How does a binder cover a greasy patch while satisfying the charges around its edge? That is the problem posed by this site on a bacterial response regulator transcription factor, where leucines, prolines and aromatic rings lie among arginines, a lysine and an aspartate.

The target sequence is: MNNNNFVESGDSQTPLTILLVEDDRLTVSLLEYLFARHGFLVRVARDGREAQAIIESNETPPNLVLLDLMLPYLDGYELLQLAKKQAAWVQVPMLVLSGKSQEDDIVRAFKLGASDYVAKPFHPNELIARIERLVK

The starting design, a 94-residue minibinder, is: QDEEEEEILEKKLEEVKEEYNIYKKKYNIFFYQYLRMRRRISPDIRRRFRRILRRIRRRLQWIRWIYEYLKGLLEEIRRERRRRRRRRRRRRRR

Predicted complex (target, then binder):
């Protein structure tokens, strides 16, 4: 029994992909669960080297990057700059999630191309709403 | 579905609890060492100890926040399963 006469191609039902750049195992575990619950696919980079390799690859970019500023090797500011220099990544929304919440930190992230900034701790429903707004 | 999600959350809660206990022990050991040494070290060194203790405490607060969030979700799933079981028993009665 199929009463759905309007079926878009697989693109409309393909889950959106988030690249999560975060070195904290517990934060990764929480966000993987949260995003899966809301229908997102998650790829994790645990440090700046992993993220750099993904950004510099020829792979299809994610629909959004969720990025911690405090990372080993290349930090989140360096990754913002790197992503905005890659032609395939220039339009990928960059959402910063960090415990750094001083005005200068936030302003710097936006000047380097961040699309939004959310402090830890965060409200899960708010984070999801901000992501959904950015990946439209 | 609900059973699989419940098992996932239970496993995550155990991982979070284990991490909390590790950092709690780290805090207690470091704090105790600070108390034993504080009168014998410079004000600059005391400030460094306090900064490290504050950092560990903030980590513990974040871990606890994650735990309470996941625990809340698990409790909601368990309540909904109980509601479904009660509704099924009522529908089977004539």
């Amino acid at each position: 029994m199929n009463n759905n006469n309007f079926v878009e191609s697989g693109d409309s039902q393909t889950p959106l992909t988030i690249l999560l750049v975060e070195d904290d195992r517990l934060t990764v575990s929480l966000l993987e669960y949260l995003f899966a619950r809301h229908g997102f696919l998650v790829r994790v980079a645990r440090d700046g080297r992993e993220a750099q390799a993904i950004i510099e690859s020829n792979e299809t970019p994610p629909n959004l990057v969720l990025l911690d500023l405090m990372l080993p090797y290349l930090d989140g500011y360096e990754l913002l700059q790197l992503a905005k220099k890659q032609a395939a990544w220039v339009q990928v929304p960059m959402l910063v999630l960090s415990g750094k919440s001083q005005e200068d930190d936030i302003v710097r992230a936006f000047k380097l191309g961040a699309s939004d900034y959310v402090a830890k701790p965060f409200h899960p429903n708010e984070l999801i709403a901000r992501i959904e707004r950015l990946v439209k | 579905q609900d059973e699989e999600e419940e098992e996932i959350l239970e496993k995550k809660l155990e991982e979070v609890k284990e991490e909390y206990n590790i950092y709690k022990k780290k805090y207690n050991i470091f704090f105790y060492q600070y108390l034993r040494m504080r009168r014998r070290i410079s004000p600059d060194i005391r400030r460094r100890f306090r900064r490290i203790l504050r950092r560990i405490r903030r980590r513990l607060q974040w871990i606890r926040w994650i735990y309470e969030y996941l625990k809340g979700l698990l409790e909601e799933i368990r309540r909904e399963r109980r509601r479904r079981r009660r509704r099924r028993r009522r529908r089977r009665r004539r």

All structures and binding outcomes here are in silico predictions from a modelled interface, not measurements.

The binder begins with two helices against the site. Its first helix lies along target Leu26, Ser29 and Tyr33. Its second reaches from target Asp24 across Leu26 and Leu30 to Tyr33, and also covers Lys120, Pro121, Phe122 and Pro124. Each round mutates the working design, meaning the best one so far, and is judged against it.

What happens on changing the binder's valine 16 to alanine, arginine 58 to asparagine and glutamine 61 to alanine? The set is predicted to be neutral, and the starting design stays. On the first helix, Ala16 still rests against target Leu26 despite its smaller size. Binder positions 58 and 61, on the second helix, have no lasting contact with the target before or after.

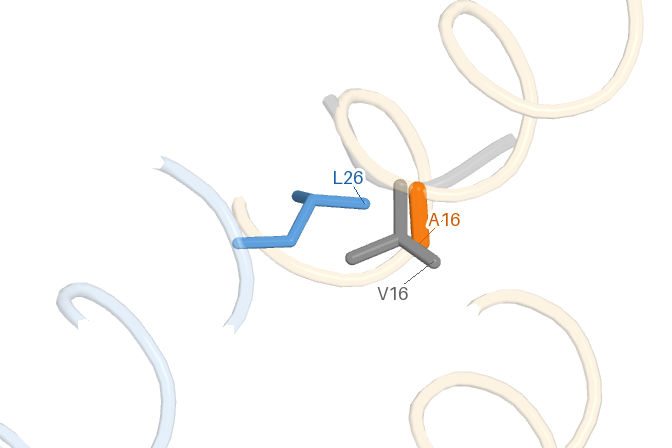
Valine 16 to alanine beside target Leu26, with the old side chain gray, the new one orange and the target's residues blue. These views use one predicted model apiece and draw its polar contacts as dashes; a bond that most other predictions lack is treated as absent in the text.

How does valine 16 to alanine fare alongside glutamate 6 to isoleucine and leucine 35 to glutamate? It performs about as well as the working design in silico, so nothing is kept. Binder Ala16 again meets target Leu26, while positions 6 and 35 of the same helix stay off the target. Binder Glu19 comes near the like charge of target Asp24, with no evident net cost.

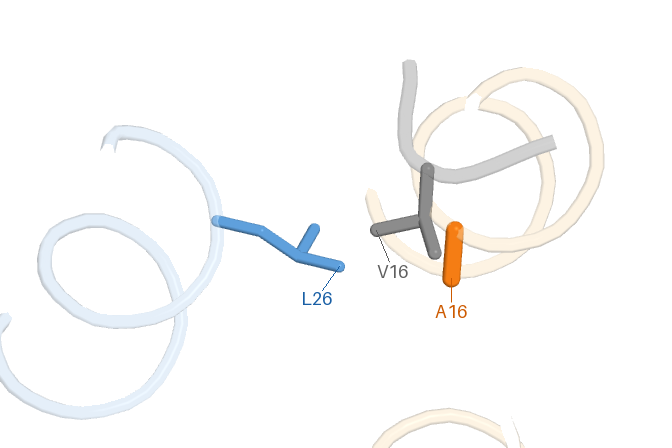
Valine 16 to alanine, shown with target Leu26.

What does tyrosine 69 to leucine do on its own? The mutation is predicted to be beneficial and enters the working design. On the binder's second helix, tyrosine lies against target Leu30 and Pro124, whereas leucine in this model keeps only Pro124. Binder Trp65 also loses its contact with that proline, so the contacts alone do not explain the gain. One possibility is that a compact, wholly nonpolar side chain suits this hydrophobic spot better than a large ring bearing a hydroxyl.

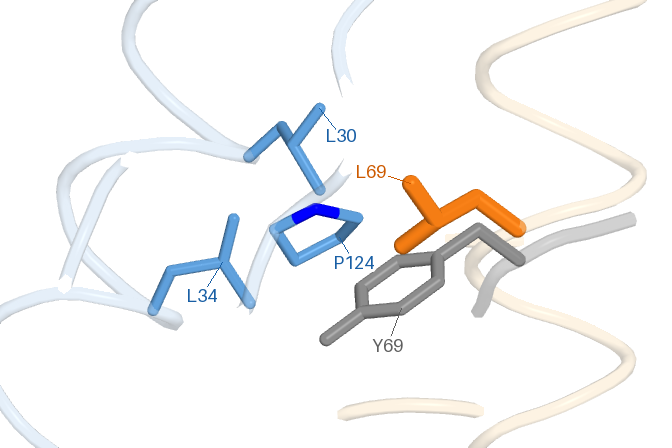
Tyrosine 69 to leucine among target Leu30, Leu34 and Pro124.

What follows from lysine 12 to isoleucine, leucine 73 to phenylalanine and arginine 94 to asparagine? This variant outperforms the working design in silico, and all three mutations are carried forward. On the second helix, binder Leu73 reaches only target Tyr33, but Phe73 spans Tyr33, Arg37 and Pro124. A broad ring is well suited to lying against aromatic, arginine and proline side chains.

On the first helix, binder Lys12 gives up hydrogen bonding to target Ser29 and packing against Tyr33, and Ile12 only grazes them. Binder Glu15 gains a salt bridge to target Arg25, while the binder's terminal residue 94 stays clear. Phe73 is a plausible source of the benefit, but its effect is not isolated.

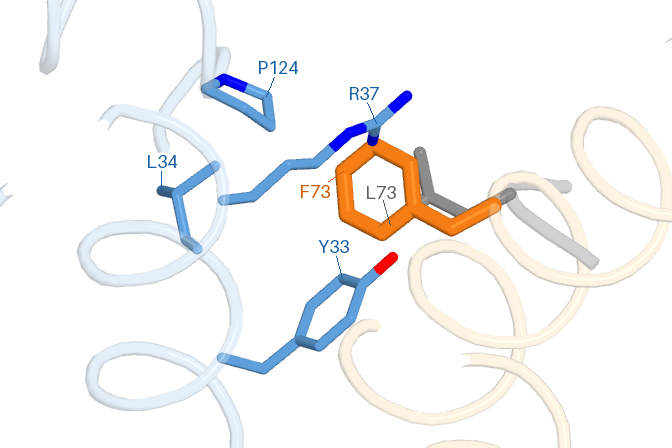
Leucine 73 to phenylalanine with target Tyr33, Leu34, Arg37 and Pro124.

How does the design respond to arginine 59 to phenylalanine, tryptophan 65 to valine and glutamate 80 to arginine? It underperforms by a wide margin in silico, and these second-helix mutations are dropped. Binder Phe59 merely brushes target Asp24, where arginine forms a salt bridge. Binder Trp65 covers target Leu30, Pro121 and Phe122, but valine reaches only Pro121. Binder Arg80 sits near the like charge of target Arg37, and binder Trp62 loses its hydrogen bond to Asp24. Any of these could contribute.

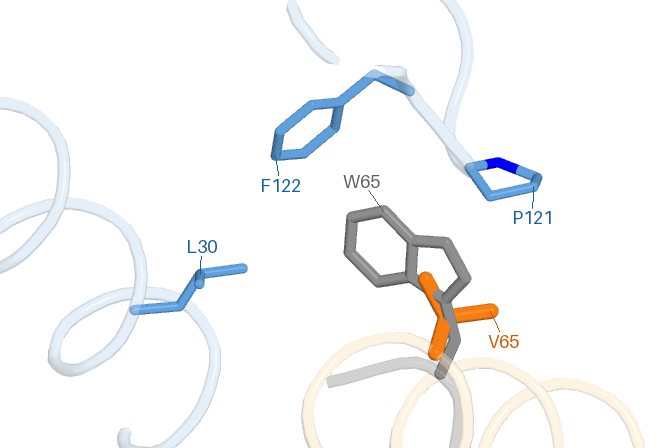
Tryptophan 65 to valine beside target Leu30, Pro121 and Phe122.

What about isoleucine 8 to leucine, lysine 11 to arginine and glutamate 80 to arginine? The predicted effect is neutral, leaving the working design as it is. Both first-helix mutations preserve the side chain's chemistry: binder residue 8 skims target Tyr33 either way, and residue 11 stays off the target. This time binder Arg80 has no persistent target neighbour.

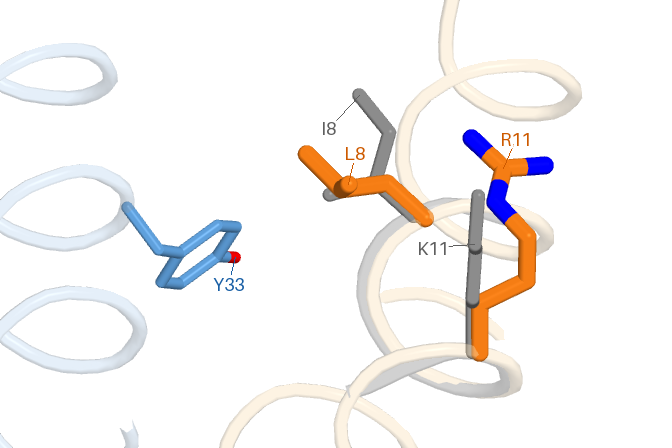
Isoleucine 8 to leucine and lysine 11 to arginine, with target Tyr33.

Does changing glutamate 68 to alanine matter? In silico it makes little difference, and it is not adopted. Although it adjoins binder Leu69 on the second helix, residue 68 engages the target in neither form. Binder Ile12 settles against target Ser29 without a clear benefit.

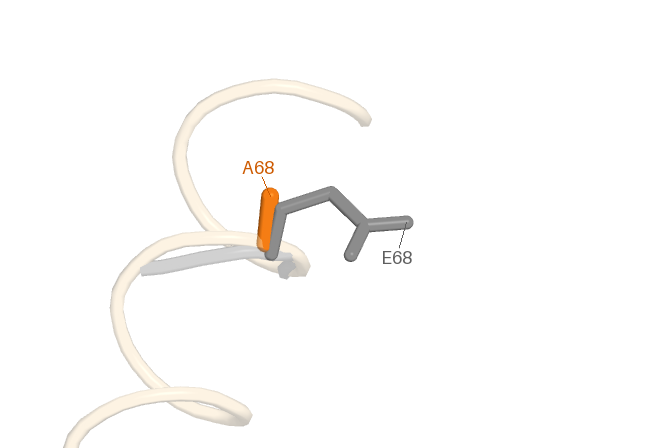
Glutamate 68 to alanine, with no target residue close enough to draw.

What does glutamate 80 to arginine do alone? The charge reversal is predicted to be neutral, so glutamate stays. Neither side chain holds a contact with the target. This suggests that the large loss seen earlier owes more to the mutations at binder positions 59 and 65.

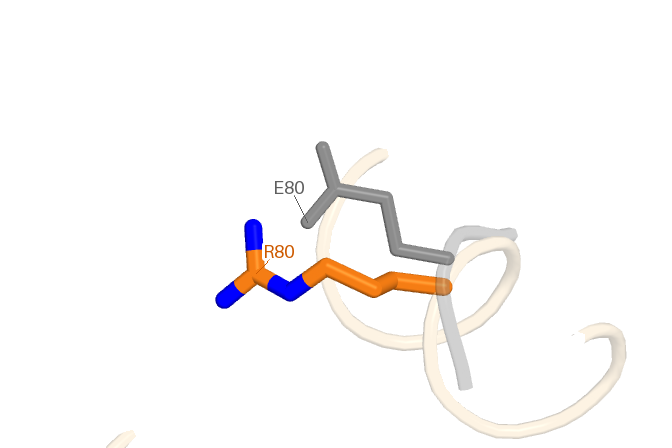
Glutamate 80 to arginine, with no target residue in drawing range.

What comes of glutamate 15 to alanine, glutamate 19 to lysine and leucine 69 to serine? The combination is predicted to be strongly deleterious and is discarded. In the working design, binder Glu15 and Glu19 sit a turn apart on the first helix and pair with target Arg25. Neither replacement can do so, though Lys19 still leans on target Leu26.

Small, polar Ser69 hardly reaches target Leu30 and Pro124, both of which leucine covers in the current working design. Binder Trp62 also loses its hydrogen bond to target Asp24. Lost charge pairing and lost hydrophobic cover are both possible costs, and this round cannot separate them.

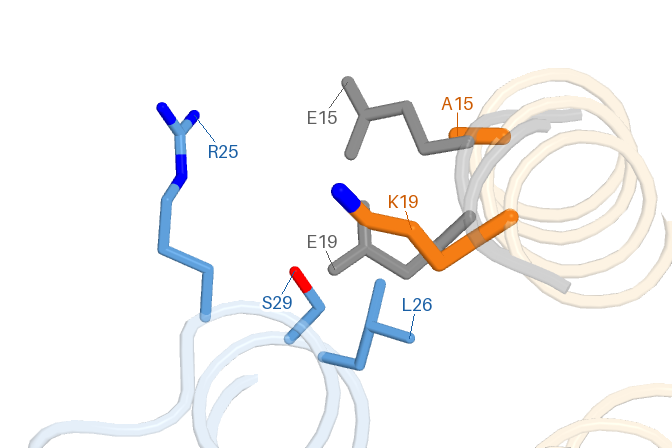
Glutamate 19 to lysine and glutamate 15 to alanine near target Arg25, Leu26 and Ser29.

How does phenylalanine 30 to valine compare? It comes out about level in silico and is not retained. Binder residue 30, on the first helix, has no stable contact with the target, which probably explains why its ring is dispensable.

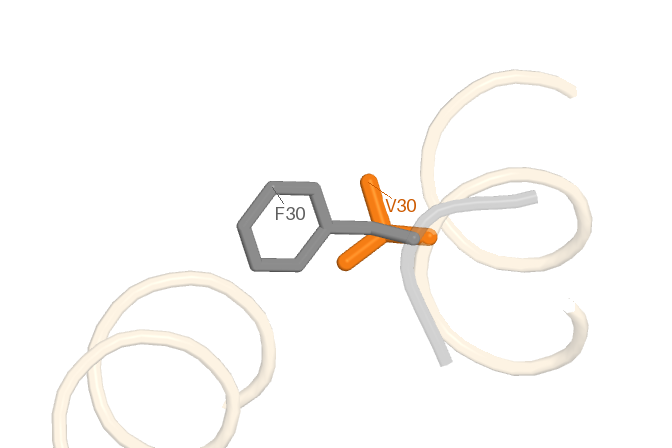
Phenylalanine 30 to valine, with no target residue near enough to show.

And arginine 58 to asparagine by itself? The prediction is neutral, and the working design stands. Unlike its neighbour Arg59, binder residue 58 finds no partner on the target, so its positive charge appears to add little.

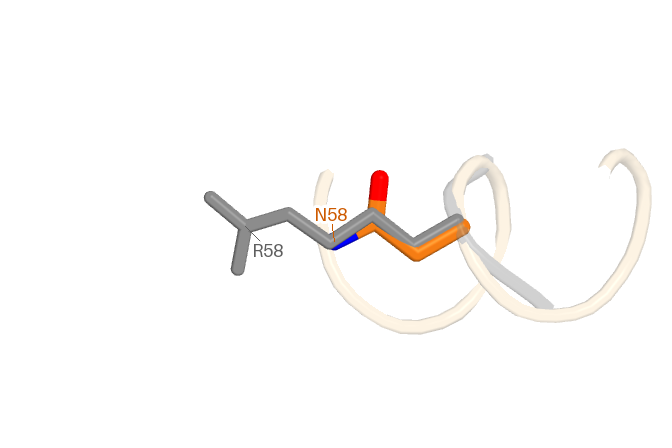
Arginine 58 to asparagine, with no target residue close enough to appear.

What is the effect of tryptophan 65 to tyrosine, leucine 69 to tyrosine and phenylalanine 73 to valine? The variant underperforms in silico and is set aside. Binder Tyr65 contacts target Pro124 in place of Leu30, Pro121 and Phe122. Binder Val73 keeps target Tyr33 but falls short of Arg37 and Pro124. Binder Tyr69 touches the same residues as leucine, yet undoes an earlier beneficial mutation.

Binder Trp62 also trades its hydrogen bond to target Asp24 and its packing against Thr27 and Lys120 for contact with Leu30. Gains elsewhere, including a salt bridge from binder Glu5 to target Arg37, do not compensate. Side-chain shape seems to matter along this face of the second helix.

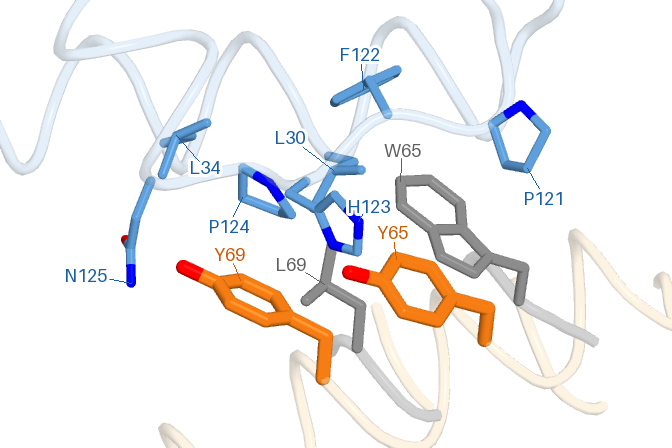
Tryptophan 65 to tyrosine and leucine 69 to tyrosine, with target residues including Leu30, Pro121, Phe122 and Pro124.

What if valine 16 to alanine comes with arginine 39 to asparagine and aspartate 44 to glutamate? Together they are predicted to be neutral, and none is kept. Binder Ala16 retains target Leu26, while residues 39 and 44, on the first and second helices, lie outside the interface. Binder Glu15 and Glu19 lose their bridges to target Arg25, and Glu19 leaves Leu26 and nears Asp24. Those bridges may be dispensable, or new packing by binder Ile12 on target Ser29 and binder Leu70 on target Tyr33 may offset the loss.

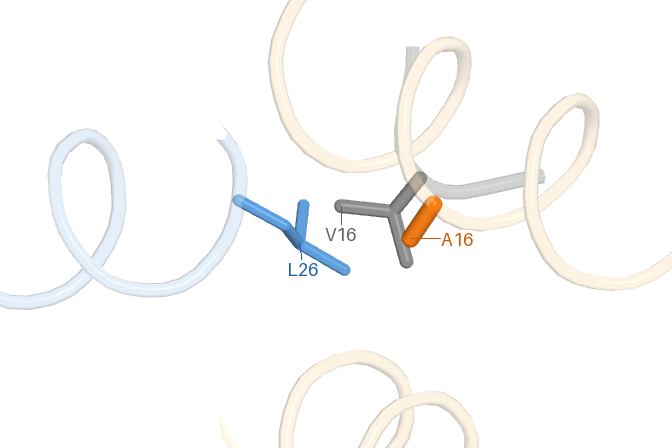
Valine 16 to alanine next to target Leu26.

Where do glutamate 15 to aspartate, leucine 70 to isoleucine and isoleucine 77 to phenylalanine lead? The computed result is essentially unchanged, so the working design remains. Binder Asp15, though shorter, still pairs with target Arg25, and Ile70 on the second helix still meets target Leu30. Conserving the chemistry appears sufficient at both. Farther along, binder Phe77 loses isoleucine's faint touch on target Tyr33, and binder Phe73 slips off target Arg37.

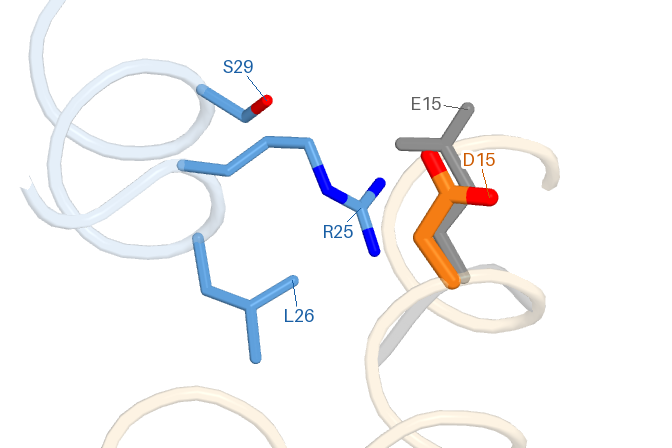
Glutamate 15 to aspartate with target Arg25, Leu26 and Ser29.

How do glutamate 19 to lysine, isoleucine 29 to lysine and arginine 59 to phenylalanine fare? They are predicted to be severely deleterious and are not carried forward. Binder Phe59 loses touch with target Asp24, while binder Lys19 pairs with that aspartate instead of Arg25. Binder Trp62 loses its hydrogen bonds to target Asp24 and Thr27 and picks up Leu30. Binder residue 29, on the first helix, stays off the target. The new salt bridge apparently cannot replace the original polar network, although no single mutation can be blamed.

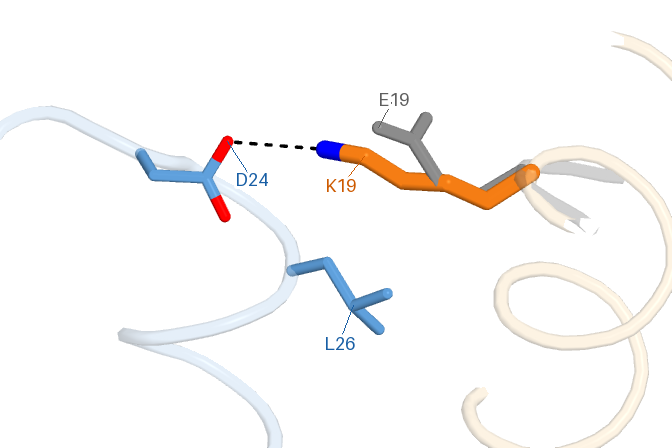
Glutamate 19 to lysine near target Asp24 and Leu26, with the old binder laid onto the new pose.

What happens with isoleucine 22 to alanine? The mutation is predicted to be neutral, so isoleucine stays. Neither side chain at this position on the binder's first helix keeps a contact with the target. Binder Glu19 loses its salt bridge to target Arg25 at no clear cost, another hint that this pairing is not essential.

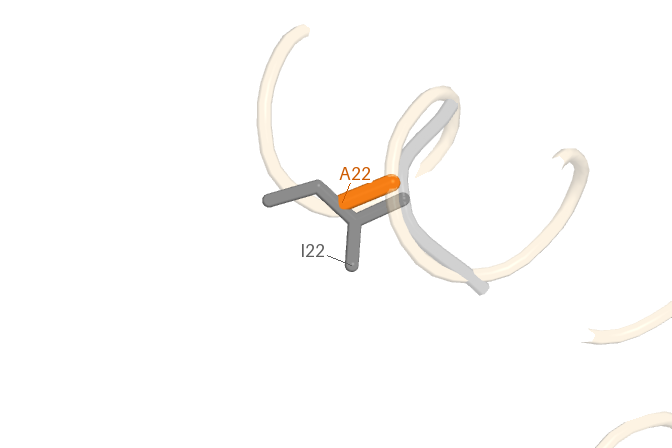
Isoleucine 22 to alanine, with no target residue near enough to draw.

What results from phenylalanine 31 to lysine, arginine 59 to tyrosine and tryptophan 65 to valine? This set underperforms in silico, and the working design is unchanged. Binder Tyr59 lies against target Asp24 and hydrogen bonds to it, but offers no positive charge. Binder Val65 again keeps only target Pro121, and binder Trp62 loses its bond to Asp24. Binder position 31, on the first helix, makes no contact. The loss is milder than when Phe59 accompanies Val65, perhaps thanks to the hydroxyl, though the third mutation also differs.

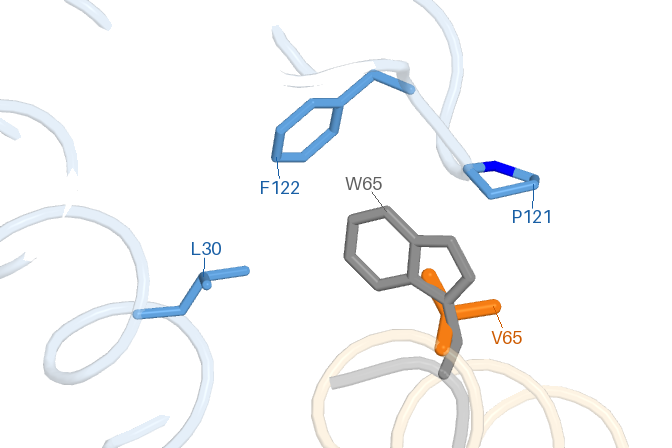
Tryptophan 65 to valine with target Leu30, Pro121 and Phe122.

The best design overall is: QDEEEEEILEKILEEVKEEYNIYKKKYNIFFYQYLRMRRRISPDIRRRFRRILRRIRRRLQWIRWIYELLKGFLEEIRRERRRRRRRRRRRRRN

It carries lysine 12 to isoleucine, tyrosine 69 to leucine, leucine 73 to phenylalanine and arginine 94 to asparagine. It far outperforms the start in silico, and its interface is predicted with confidence.

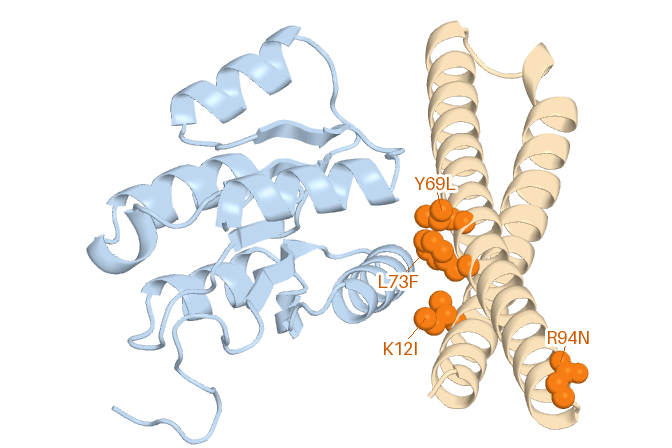
The final complex, with the target pale blue, the binder pale orange and the side chains that differ from the start as orange spheres.

For this target, the predictions favor a hydrophobic face on the binder's second helix. Trp62 and Trp65 cover target Pro121 and Phe122, while aliphatic residues at binder positions 63, 66, 69 and 70 cover target Leu26 and Leu30. Leucine at 69 is the only gain shown in isolation, and binder Phe73 plausibly helps by spanning target Tyr33, Arg37 and Pro124.

At the rim, the predictions favor binder Arg59 opposite target Asp24, with binder Trp62 hydrogen bonding nearby. Acids at binder positions 15 and 19 complement target Arg25, though their bridges appear less critical. Binder Glu5 and Leu9 meet target Tyr33, and binder Glu76 pairs with target Arg37.

The changes to avoid, each seen only in combinations predicted to be deleterious, are an uncharged ring at binder position 59, a smaller residue at 65, serine or a return to tyrosine at 69, valine at 73, alanine at 15 and lysine at 19. Mutations away from the interface appear to matter little.